# Shaping a nanobody against an iron-sulfur cluster assembly protein

A helical glutamate stands out at this binding site, offering both a side chain to lean against and a backbone to hydrogen-bond with. It belongs to the target, an iron-sulfur cluster assembly protein from unclassified Candidatus Peregrinibacteria.

Target sequence, possibly one domain of the protein: MSVYREDIIDLYKNPLNQREIQTPDIAHSGANVLCGDRVRIYLKLADNDDGKIVADASFNGEGCAISIAAASLLTEEIKGMKLEDVLGMNTESMLGILGLTLGPARIKCGVLCLETVQEGIRKVK

Starting nanobody (VHH): QVQLVESGGGLVQPGGSLRLSCAASGFTFSDYGMAWFRQAPGKEREGVSWLLKSGVNATYVDSVKDRFTISRHNANNTVYLQMNMLKPEDTAIYYCAARKNPYGGYKEEGFDYWGQGTQVTVSS

In silico complex, binder last:
């Protein structure tokens, strides 16, 4: 029997990083028109010797358990990453972060946050 | 110099328990996701469990769900695998692995550092 894991359900009910960053370097919104999920991503950047990194990440959003849990986990996971490495992430990255196998319709819920982050990064470059 | 050193393997009877440890050094442990893999005789190495660097989401292969628990202790730079209700099919060399960036999911190719492995044998 395949159901959402308890920790995914917990993240839907009590998301990590569901907050606004007051002075973000990147703020970008995305939506999945098929299911009505919406997300707004906030990033704060820092410079180090290797280029720009994600110093802080947060989101606000509404949607299904997968989209909220994905945004929670993604915003936590990308902290400390270089922007170029975030741009290199893909669907398999998100499925691995979620620890789930998803059908075609649910994959879009799981990757909305990643696509939104990446689109926001590309917009400022 | 990066090192991952597994310990805690051994011979155990079916139904028994073991706790594996993996001590990490040479990198900033809290920046890495950690995983356990295993390789049974004559089989390819497979993922068993992985834990994101944040520690908030643990994933398990179906065959070990509810029996194994992965955890990490960042103050000691150590990741653990508590293995309960062990079965003969759990017999394998268990490897600790670390990854910084989640490229391409949590497949073996995505891990930056590997330990030497510790043998777990479940037999009467």
């Amino acid at each position: 029997m395949s159901v959402y894991r308890e920790d995914i359900i917990d993240l839907y009910k009590n998301p990590l990083n569901q907050r606004e960053i007051q002075t973000p370097d990147i703020a970008h919104s995305g939506a999945n028109v098929l299911c009505g999920d919406r997300v707004r991503i906030y990033l704060k950047l820092a410079d180090n010797d290797d280029g720009k990194i994600v110093a802080d990440a947060s989101f606000n959003g509404e949607g299904c358990a997968i989209s909220i849990a994905a945004a929670s986990l993604l915003t936590e996971e990308i902290k400390g990453m270089k922007l170029e490495d975030v741009l290199g992430m893909n669907t398999e990255s998100m499925l691995g972060i979620l620890g789930l196998t998803l059908g075609p319709a649910r994959i879009k819920c799981g990757v909305l946050c990643l696509e939104t982050v990446q689109e926001g990064i590309r917009k400022v470059k | 110099q990066v090192q991952l050193v597994e310990s805690g393997g051994g011979l155990v009877q079916p139904g028994g328990s073991l706790r594996l440890s993996c001590a990490a050094s040479g990198f900033t442990f809290s920046d890495y996701g950690m995983a356990w893999f295993r390789q049974a005789p004559g089989k390819e190495r497979e993922g068993v469990s992985w834990l994101l660097k944040s520690g908030v989401n643990a994933t398990y292969v179906d065959s070990v769900k509810d029996r194994f628990t992965i955890s990490r202790h960042n103050a000691n730079n150590t990741v653990y695998l508590q293995m309960n209700m062990l079965k003969p099919e759990d017999t394998a060399i268990y490897y600790c692995a670390a990854r910084k960036n989640p490229y391409g999911g949590y497949k073996e190719e995505g891990f930056d550092y590997w330990g030497q492995g510790t043998q777990v044998t479940v037999s009467s």

All structures and outcomes here come from computer models and have not been checked by experiment. Numbering is sequential along each chain, not by an antibody scheme, and residues belong to the nanobody unless marked as the target's.

Initially, the CDR2 loop meets that glutamate, target E77, along with target L16, L73 and I97, while CDR3 reaches target D85, M89, E92 and S93. Each trial is compared with the reference, the best design so far, beginning with the starting nanobody.

## Trial 1: K53R, P102V, Y103F

What follows from arginine in CDR2 with valine and phenylalanine in CDR3?

Prediction: Binding is expected to stay about the same, and the reference stands. R53 keeps lysine's hydrogen bonds to the backbone of target E77 and K79 and adds target M81. V102 trades proline's hydrophobic partners for target D85, which F103 no longer bonds, and K107 loses its salt bridge. Gains and losses may offset each other.

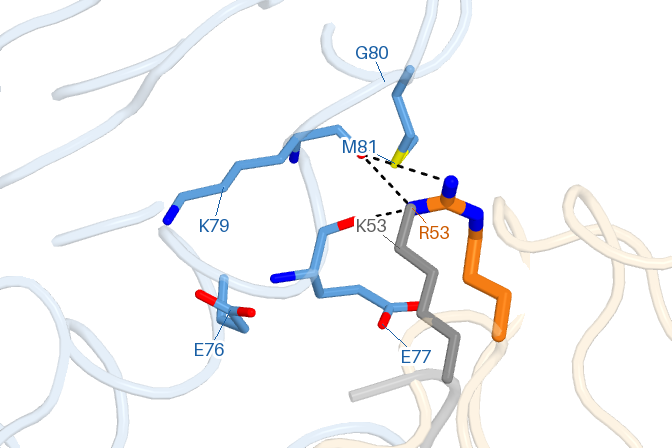
K53R near target E77, K79 and M81, with the old side chain gray, the new orange and target residues blue. Here and below, any dashes link polar atoms that lie close in one sampled model; the text goes by what most predictions agree on, which may be fewer bonds.

## Trial 2: N101S, G104L

How does CDR3 respond to serine at 101 and leucine at 104?

Prediction: This is a large predicted loss. N101 and the G104 backbone originally hydrogen-bond to target D85 and S93, respectively, whereas the variant cannot be placed reliably. Serine may fall short, or leucine may crowd the loop.

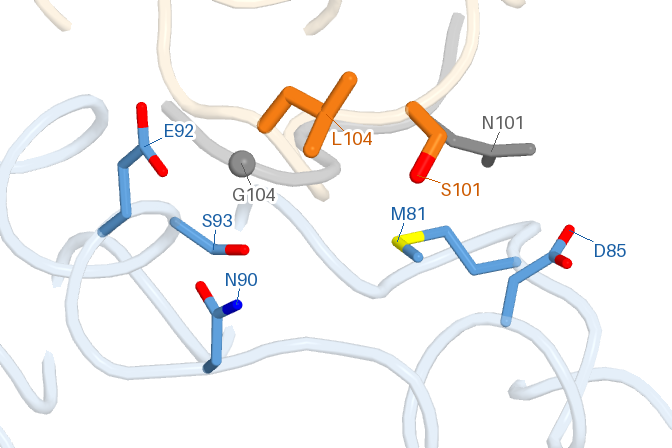
G104L and N101S beside target D85, E92 and S93.

## Trial 3: V56I, N57I, Y106R

What about two isoleucines in CDR2 and arginine in CDR3?

Prediction: The trio is expected to help and becomes the reference. I56 extends valine's contact with target L16 to target L11 and L73. I57 gives up asparagine's hydrogen bonds and rests against target D7 and L73, while R106, like tyrosine, meets target G96. Fuller coverage of the leucine patch may explain the gain, though no mutation is isolated.

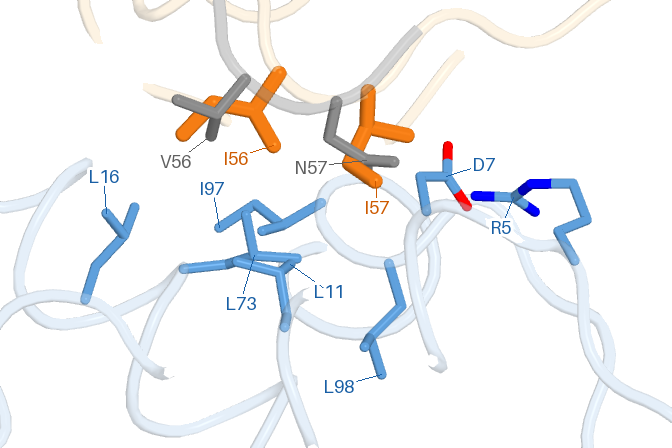
N57I and V56I among target D7, L11, L16 and L73.

## Trial 4: I57L

Does moving a side-chain branch in CDR2 matter?

Prediction: Leucine is predicted to bind better and is carried forward. It retains isoleucine's contacts with target D7 and L73 and adds target L98, while R106 picks up target G99. Branching farther from the backbone probably fits this surface more closely.

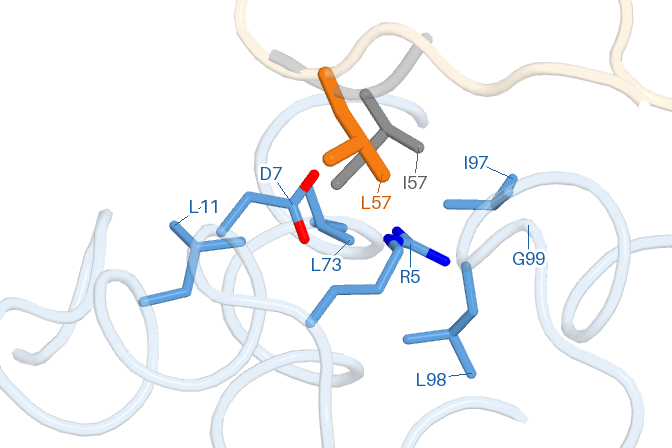
I57L near target D7, L73 and L98.

## Trial 5: R106L

What happens when leucine replaces this CDR3 arginine?

Prediction: The mutation is predicted to diminish binding sharply. Arginine lies against target G96 and G99, but leucine finds no lasting partner, and N101 and Y103 lose contacts around target D85 and G88. Since tyrosine also reaches target G96, length may matter more than charge.

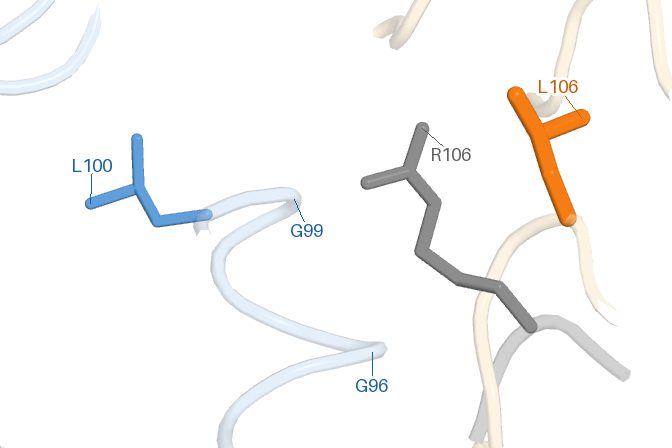
R106L beside target G96, G99 and L100.

## Trial 6: L57I, R106L, K107E

How does a charge reversal at 107 fare alongside I57 and L106?

Prediction: The variant is a far poorer predicted binder. The salt bridge from 107 to target E92 disappears, as expected of two acids. L106 disengages, I57 loses target L98, and the nanobody shifts. Because the other two mutations are each unfavorable alone, the cost of K107E is unclear.

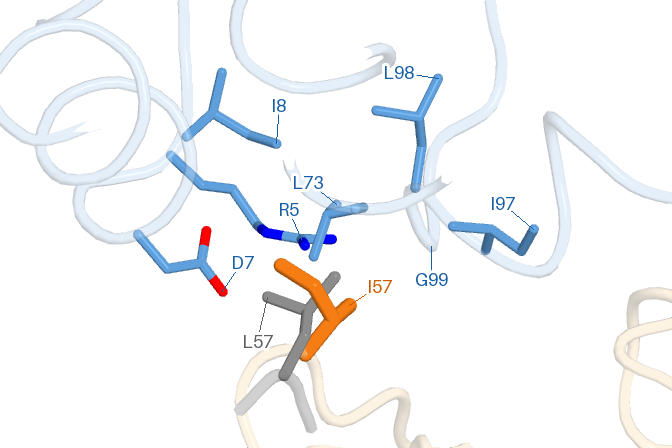
L57I near target D7, L73 and L98.

## Trial 7: L52F, S54A, R106L

What if L106 accompanies phenylalanine and alanine in CDR2?

Prediction: The combination is expected to hurt greatly. In the reference, L52 nestles against target E77 and I97, and S54 hydrogen-bonds to that glutamate; the variant has no dependable binding arrangement. R106L could suffice for the loss, so the CDR2 mutations cannot be judged.

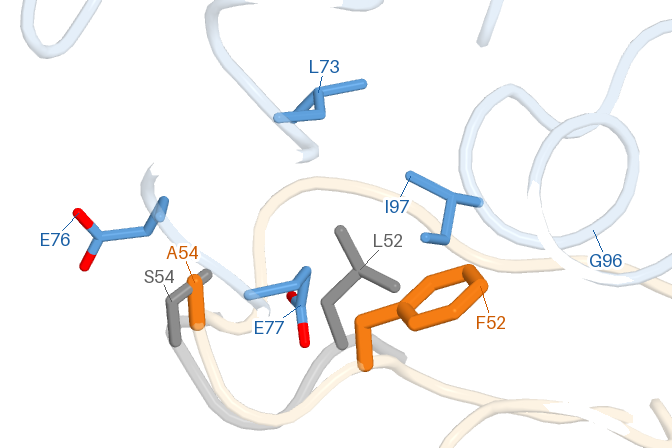
L52F and S54A around target E76, E77 and I97.

## Trial 8: I56N, R106N

What does an asparagine in each loop do?

Prediction: A steep predicted loss follows, with the nanobody's placement uncertain. I56 normally covers target L16, L73 and E76, and R106 spans target G96 and G99. A short polar amide may suit neither the leucine patch nor the reach to those glycines.

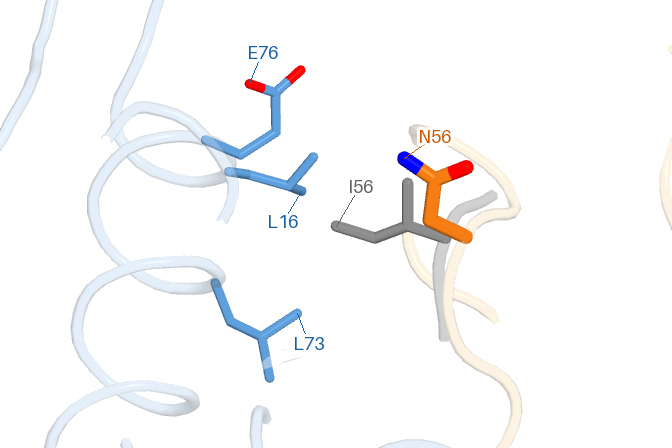
I56N, overlaid on the reference pose, near target L16, L73 and E76.

## Trial 9: P102D

How does aspartate compare with proline in CDR3?

Prediction: It is predicted to bind much worse, and no convincing complex emerges. Proline sits against target M89 and I97 while its backbone bonds to target S93. Aspartate probably pays for burying a charge there and may also loosen the loop.

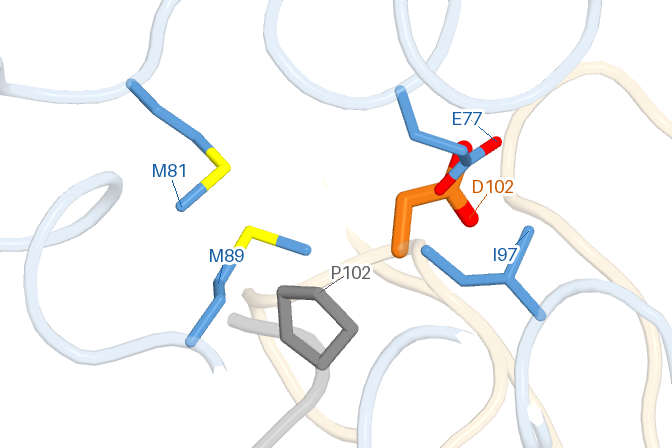
P102D, overlaid on the reference pose, among target M81, M89 and I97.

## Trial 10: Y103D, G105S

What comes of two small polar side chains in CDR3?

Prediction: The pair is expected to hurt. Y103 hydrogen-bonds to target D85 and covers target G88 and M89, whereas D103 only grazes target N90 and S93. Position 105 makes little contact either way, so the missing tyrosine is the likelier cause.

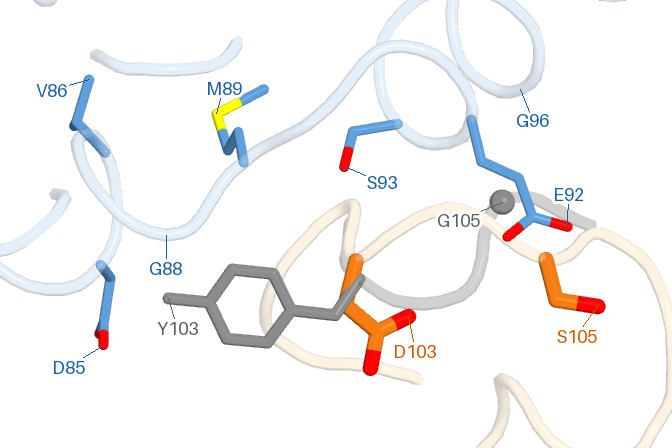
Y103D and G105S near target D85, G88, M89 and E92.

## Trial 11: K53R, N101V, G105I

How do two branched CDR3 residues work with R53?

Prediction: They make a much poorer predicted binder. R53 preserves lysine's hydrogen bonds, but V101 cannot replace asparagine's bond to target D85, and I105 finds no stable contact. The nanobody shifts and P102 loses its bond to target S93. K100 gains a salt bridge with target D85 but approaches the similarly charged target K82.

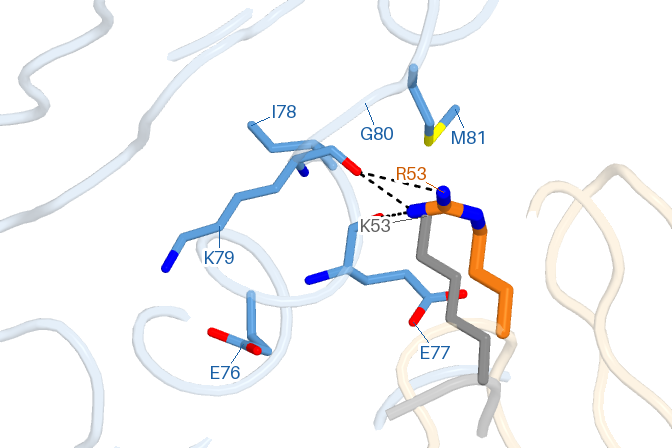
K53R beside target E77, K79 and M81.

## Trial 12: I56Y

What does an aromatic ring change at this CDR2 position?

Prediction: Expected binding is essentially unchanged, so I56 stays. Tyrosine keeps target L16 and L73 and exchanges target E76 for L11. The patch apparently accommodates a larger side chain without rewarding it.

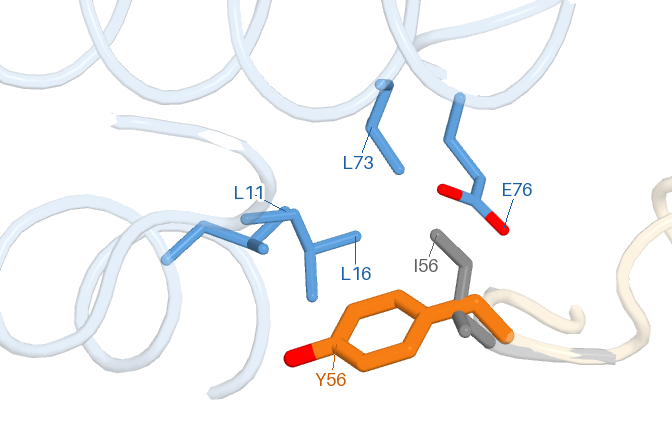
I56Y among target L11, L16, L73 and E76.

## Trial 13: L52A, P102T

What results from alanine in CDR2 and threonine in CDR3?

Prediction: Together they are predicted to diminish binding severely, leaving no trustworthy placement. L52 and P102 both touch target I97 in the reference. Shortening one and making the other polar may dismantle a shared hydrophobic cluster.

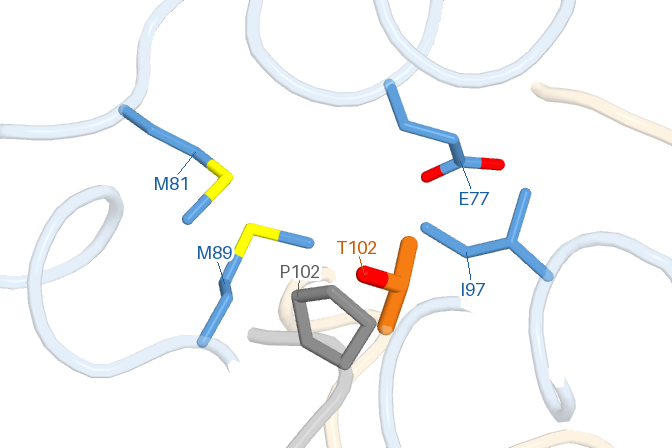
P102T near target M81, M89 and I97.

## Trial 14: L52A, S54Q, N101D

And if A52 comes with glutamine at 54 and aspartate at 101?

Prediction: The predicted loss is large, and the complex is too uncertain to read. In the reference, L52 and S54 engage target E77, while N101 bonds to target D85. Lost packing, crowding by glutamine or repulsion between the aspartates could each contribute.

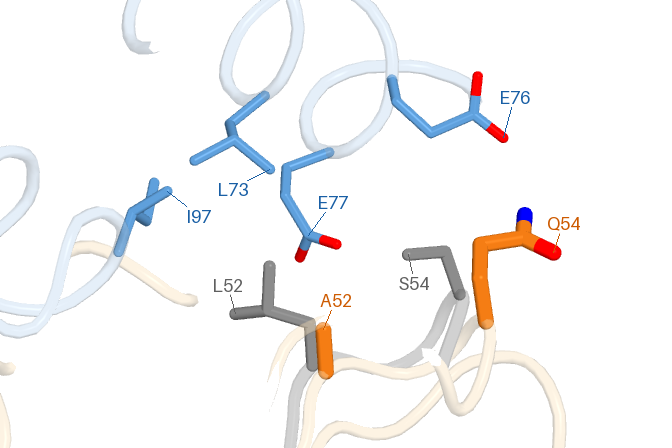
S54Q and L52A, overlaid on the reference pose, around target E76, E77 and I97.

## Trial 15: K53T

How does threonine perform in place of this CDR2 lysine?

Prediction: This single mutation is expected to hurt badly, and no reliable pose remains. Lysine lies along target E77 and hydrogen-bonds to the backbone of target E77 and K79. Arginine can make those bonds too, suggesting that threonine is too short.

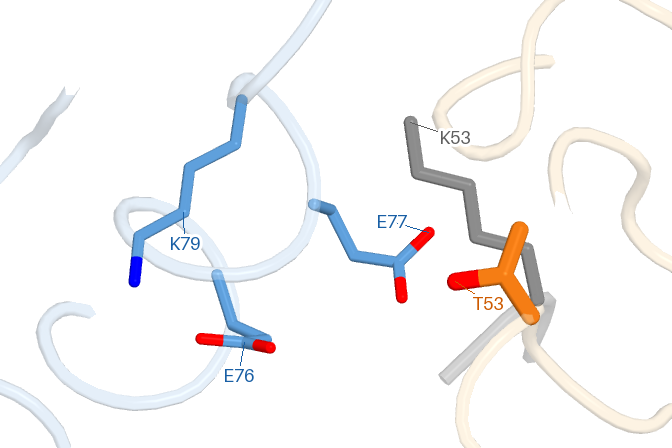
K53T, overlaid on the reference pose, beside target E76, E77 and K79.

## Trial 16: L52S, K53R, N101P

What if R53 is combined with a neighboring serine and a CDR3 proline?

Prediction: The variant is predicted to bind far worse, with no well-defined complex. Serine lacks the bulk that L52 sets against target E77 and I97, and proline cannot donate N101's hydrogen bond to target D85. Either could be responsible.

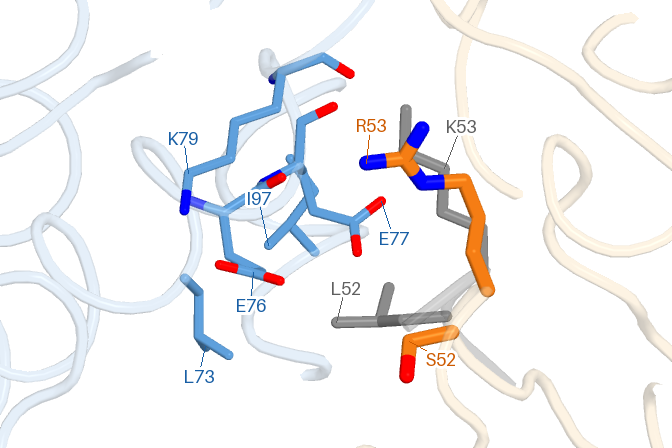
K53R and L52S, overlaid on the reference pose, near target E77, K79 and I97.

## Trial 17: L57M, K107R

What do methionine in CDR2 and arginine in CDR3 bring?

Prediction: The pair is predicted to boost binding and joins the reference. M57 keeps target D7 and L73 but drops target L98, and R107 maintains lysine's salt bridge with target E92. These contacts do not explain the gain, and neither mutation can be credited alone.

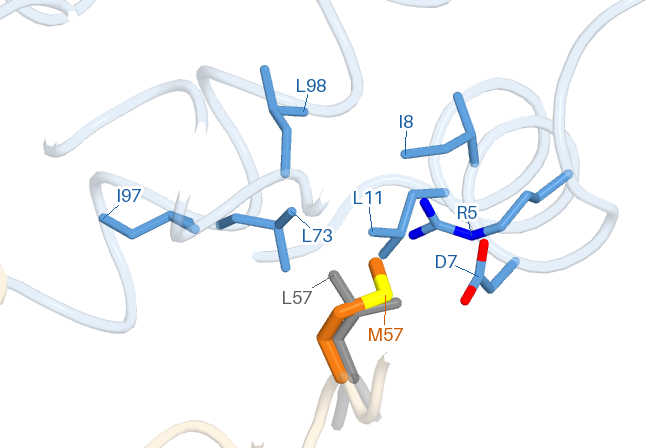
L57M among target D7, L73 and L98.

## Trial 18: K53R, S54A

How do adjacent arginine and alanine mutations affect CDR2?

Prediction: A heavy predicted loss results, and the nanobody cannot be positioned with confidence. K53 and S54 both hydrogen-bond to target E77 in the reference. Because R53 preserves lysine's bonds in other trials, suspicion falls on the missing serine hydroxyl, although S54A is never tried alone.

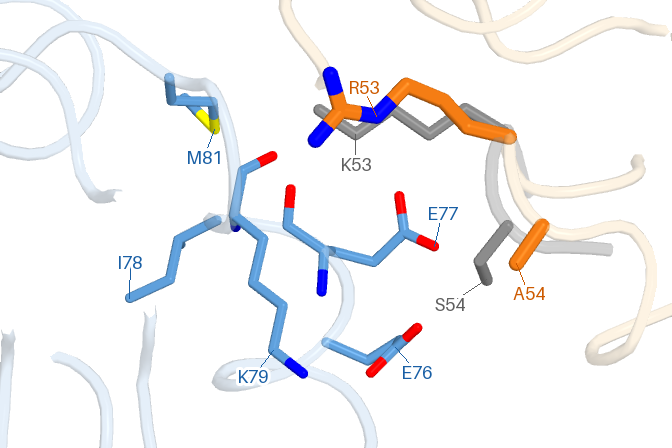
K53R and S54A, overlaid on the reference pose, beside target E76, E77 and K79.

## The overall best design

The design from trial 17 is a far better predicted binder than the start, with a confidently modelled interface. It carries V56I, N57M, Y106R and K107R.

Final sequence: QVQLVESGGGLVQPGGSLRLSCAASGFTFSDYGMAWFRQAPGKEREGVSWLLKSGIMATYVDSVKDRFTISRHNANNTVYLQMNMLKPEDTAIYYCAARKNPYGGRREEGFDYWGQGTQVTVSS

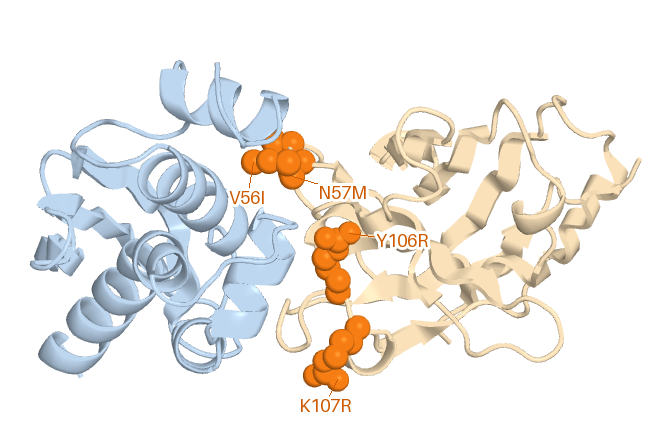
The whole final complex, with the target pale blue, the nanobody pale orange and side chains that differ from the start as orange spheres.

## What this target wants

In CDR2, the predictions favor a long hydrogen-bond donor at 53, such as lysine, reaching the backbone of target E77 and K79. Leucine at 52 and serine at 54 also appear useful, although that evidence comes from combined mutations. Around target L73, hydrophobic surface is favored: isoleucine or tyrosine at 56, and leucine or methionine at 57.

In CDR3, they favor proline at 102 against target M89 and I97, flanked by N101 and Y103 facing target D85. Position 106 suits a long side chain such as arginine that reaches target G96 and G99, and 107 a positive charge opposite target E92.

The clearest mutations to avoid are K53T, P102D and R106L, each a large predicted loss alone. More tentatively, the predictions disfavor shrinking L52, removing the S54 hydroxyl, or placing acidic side chains at 101, 103 or 107, near the target's own acids.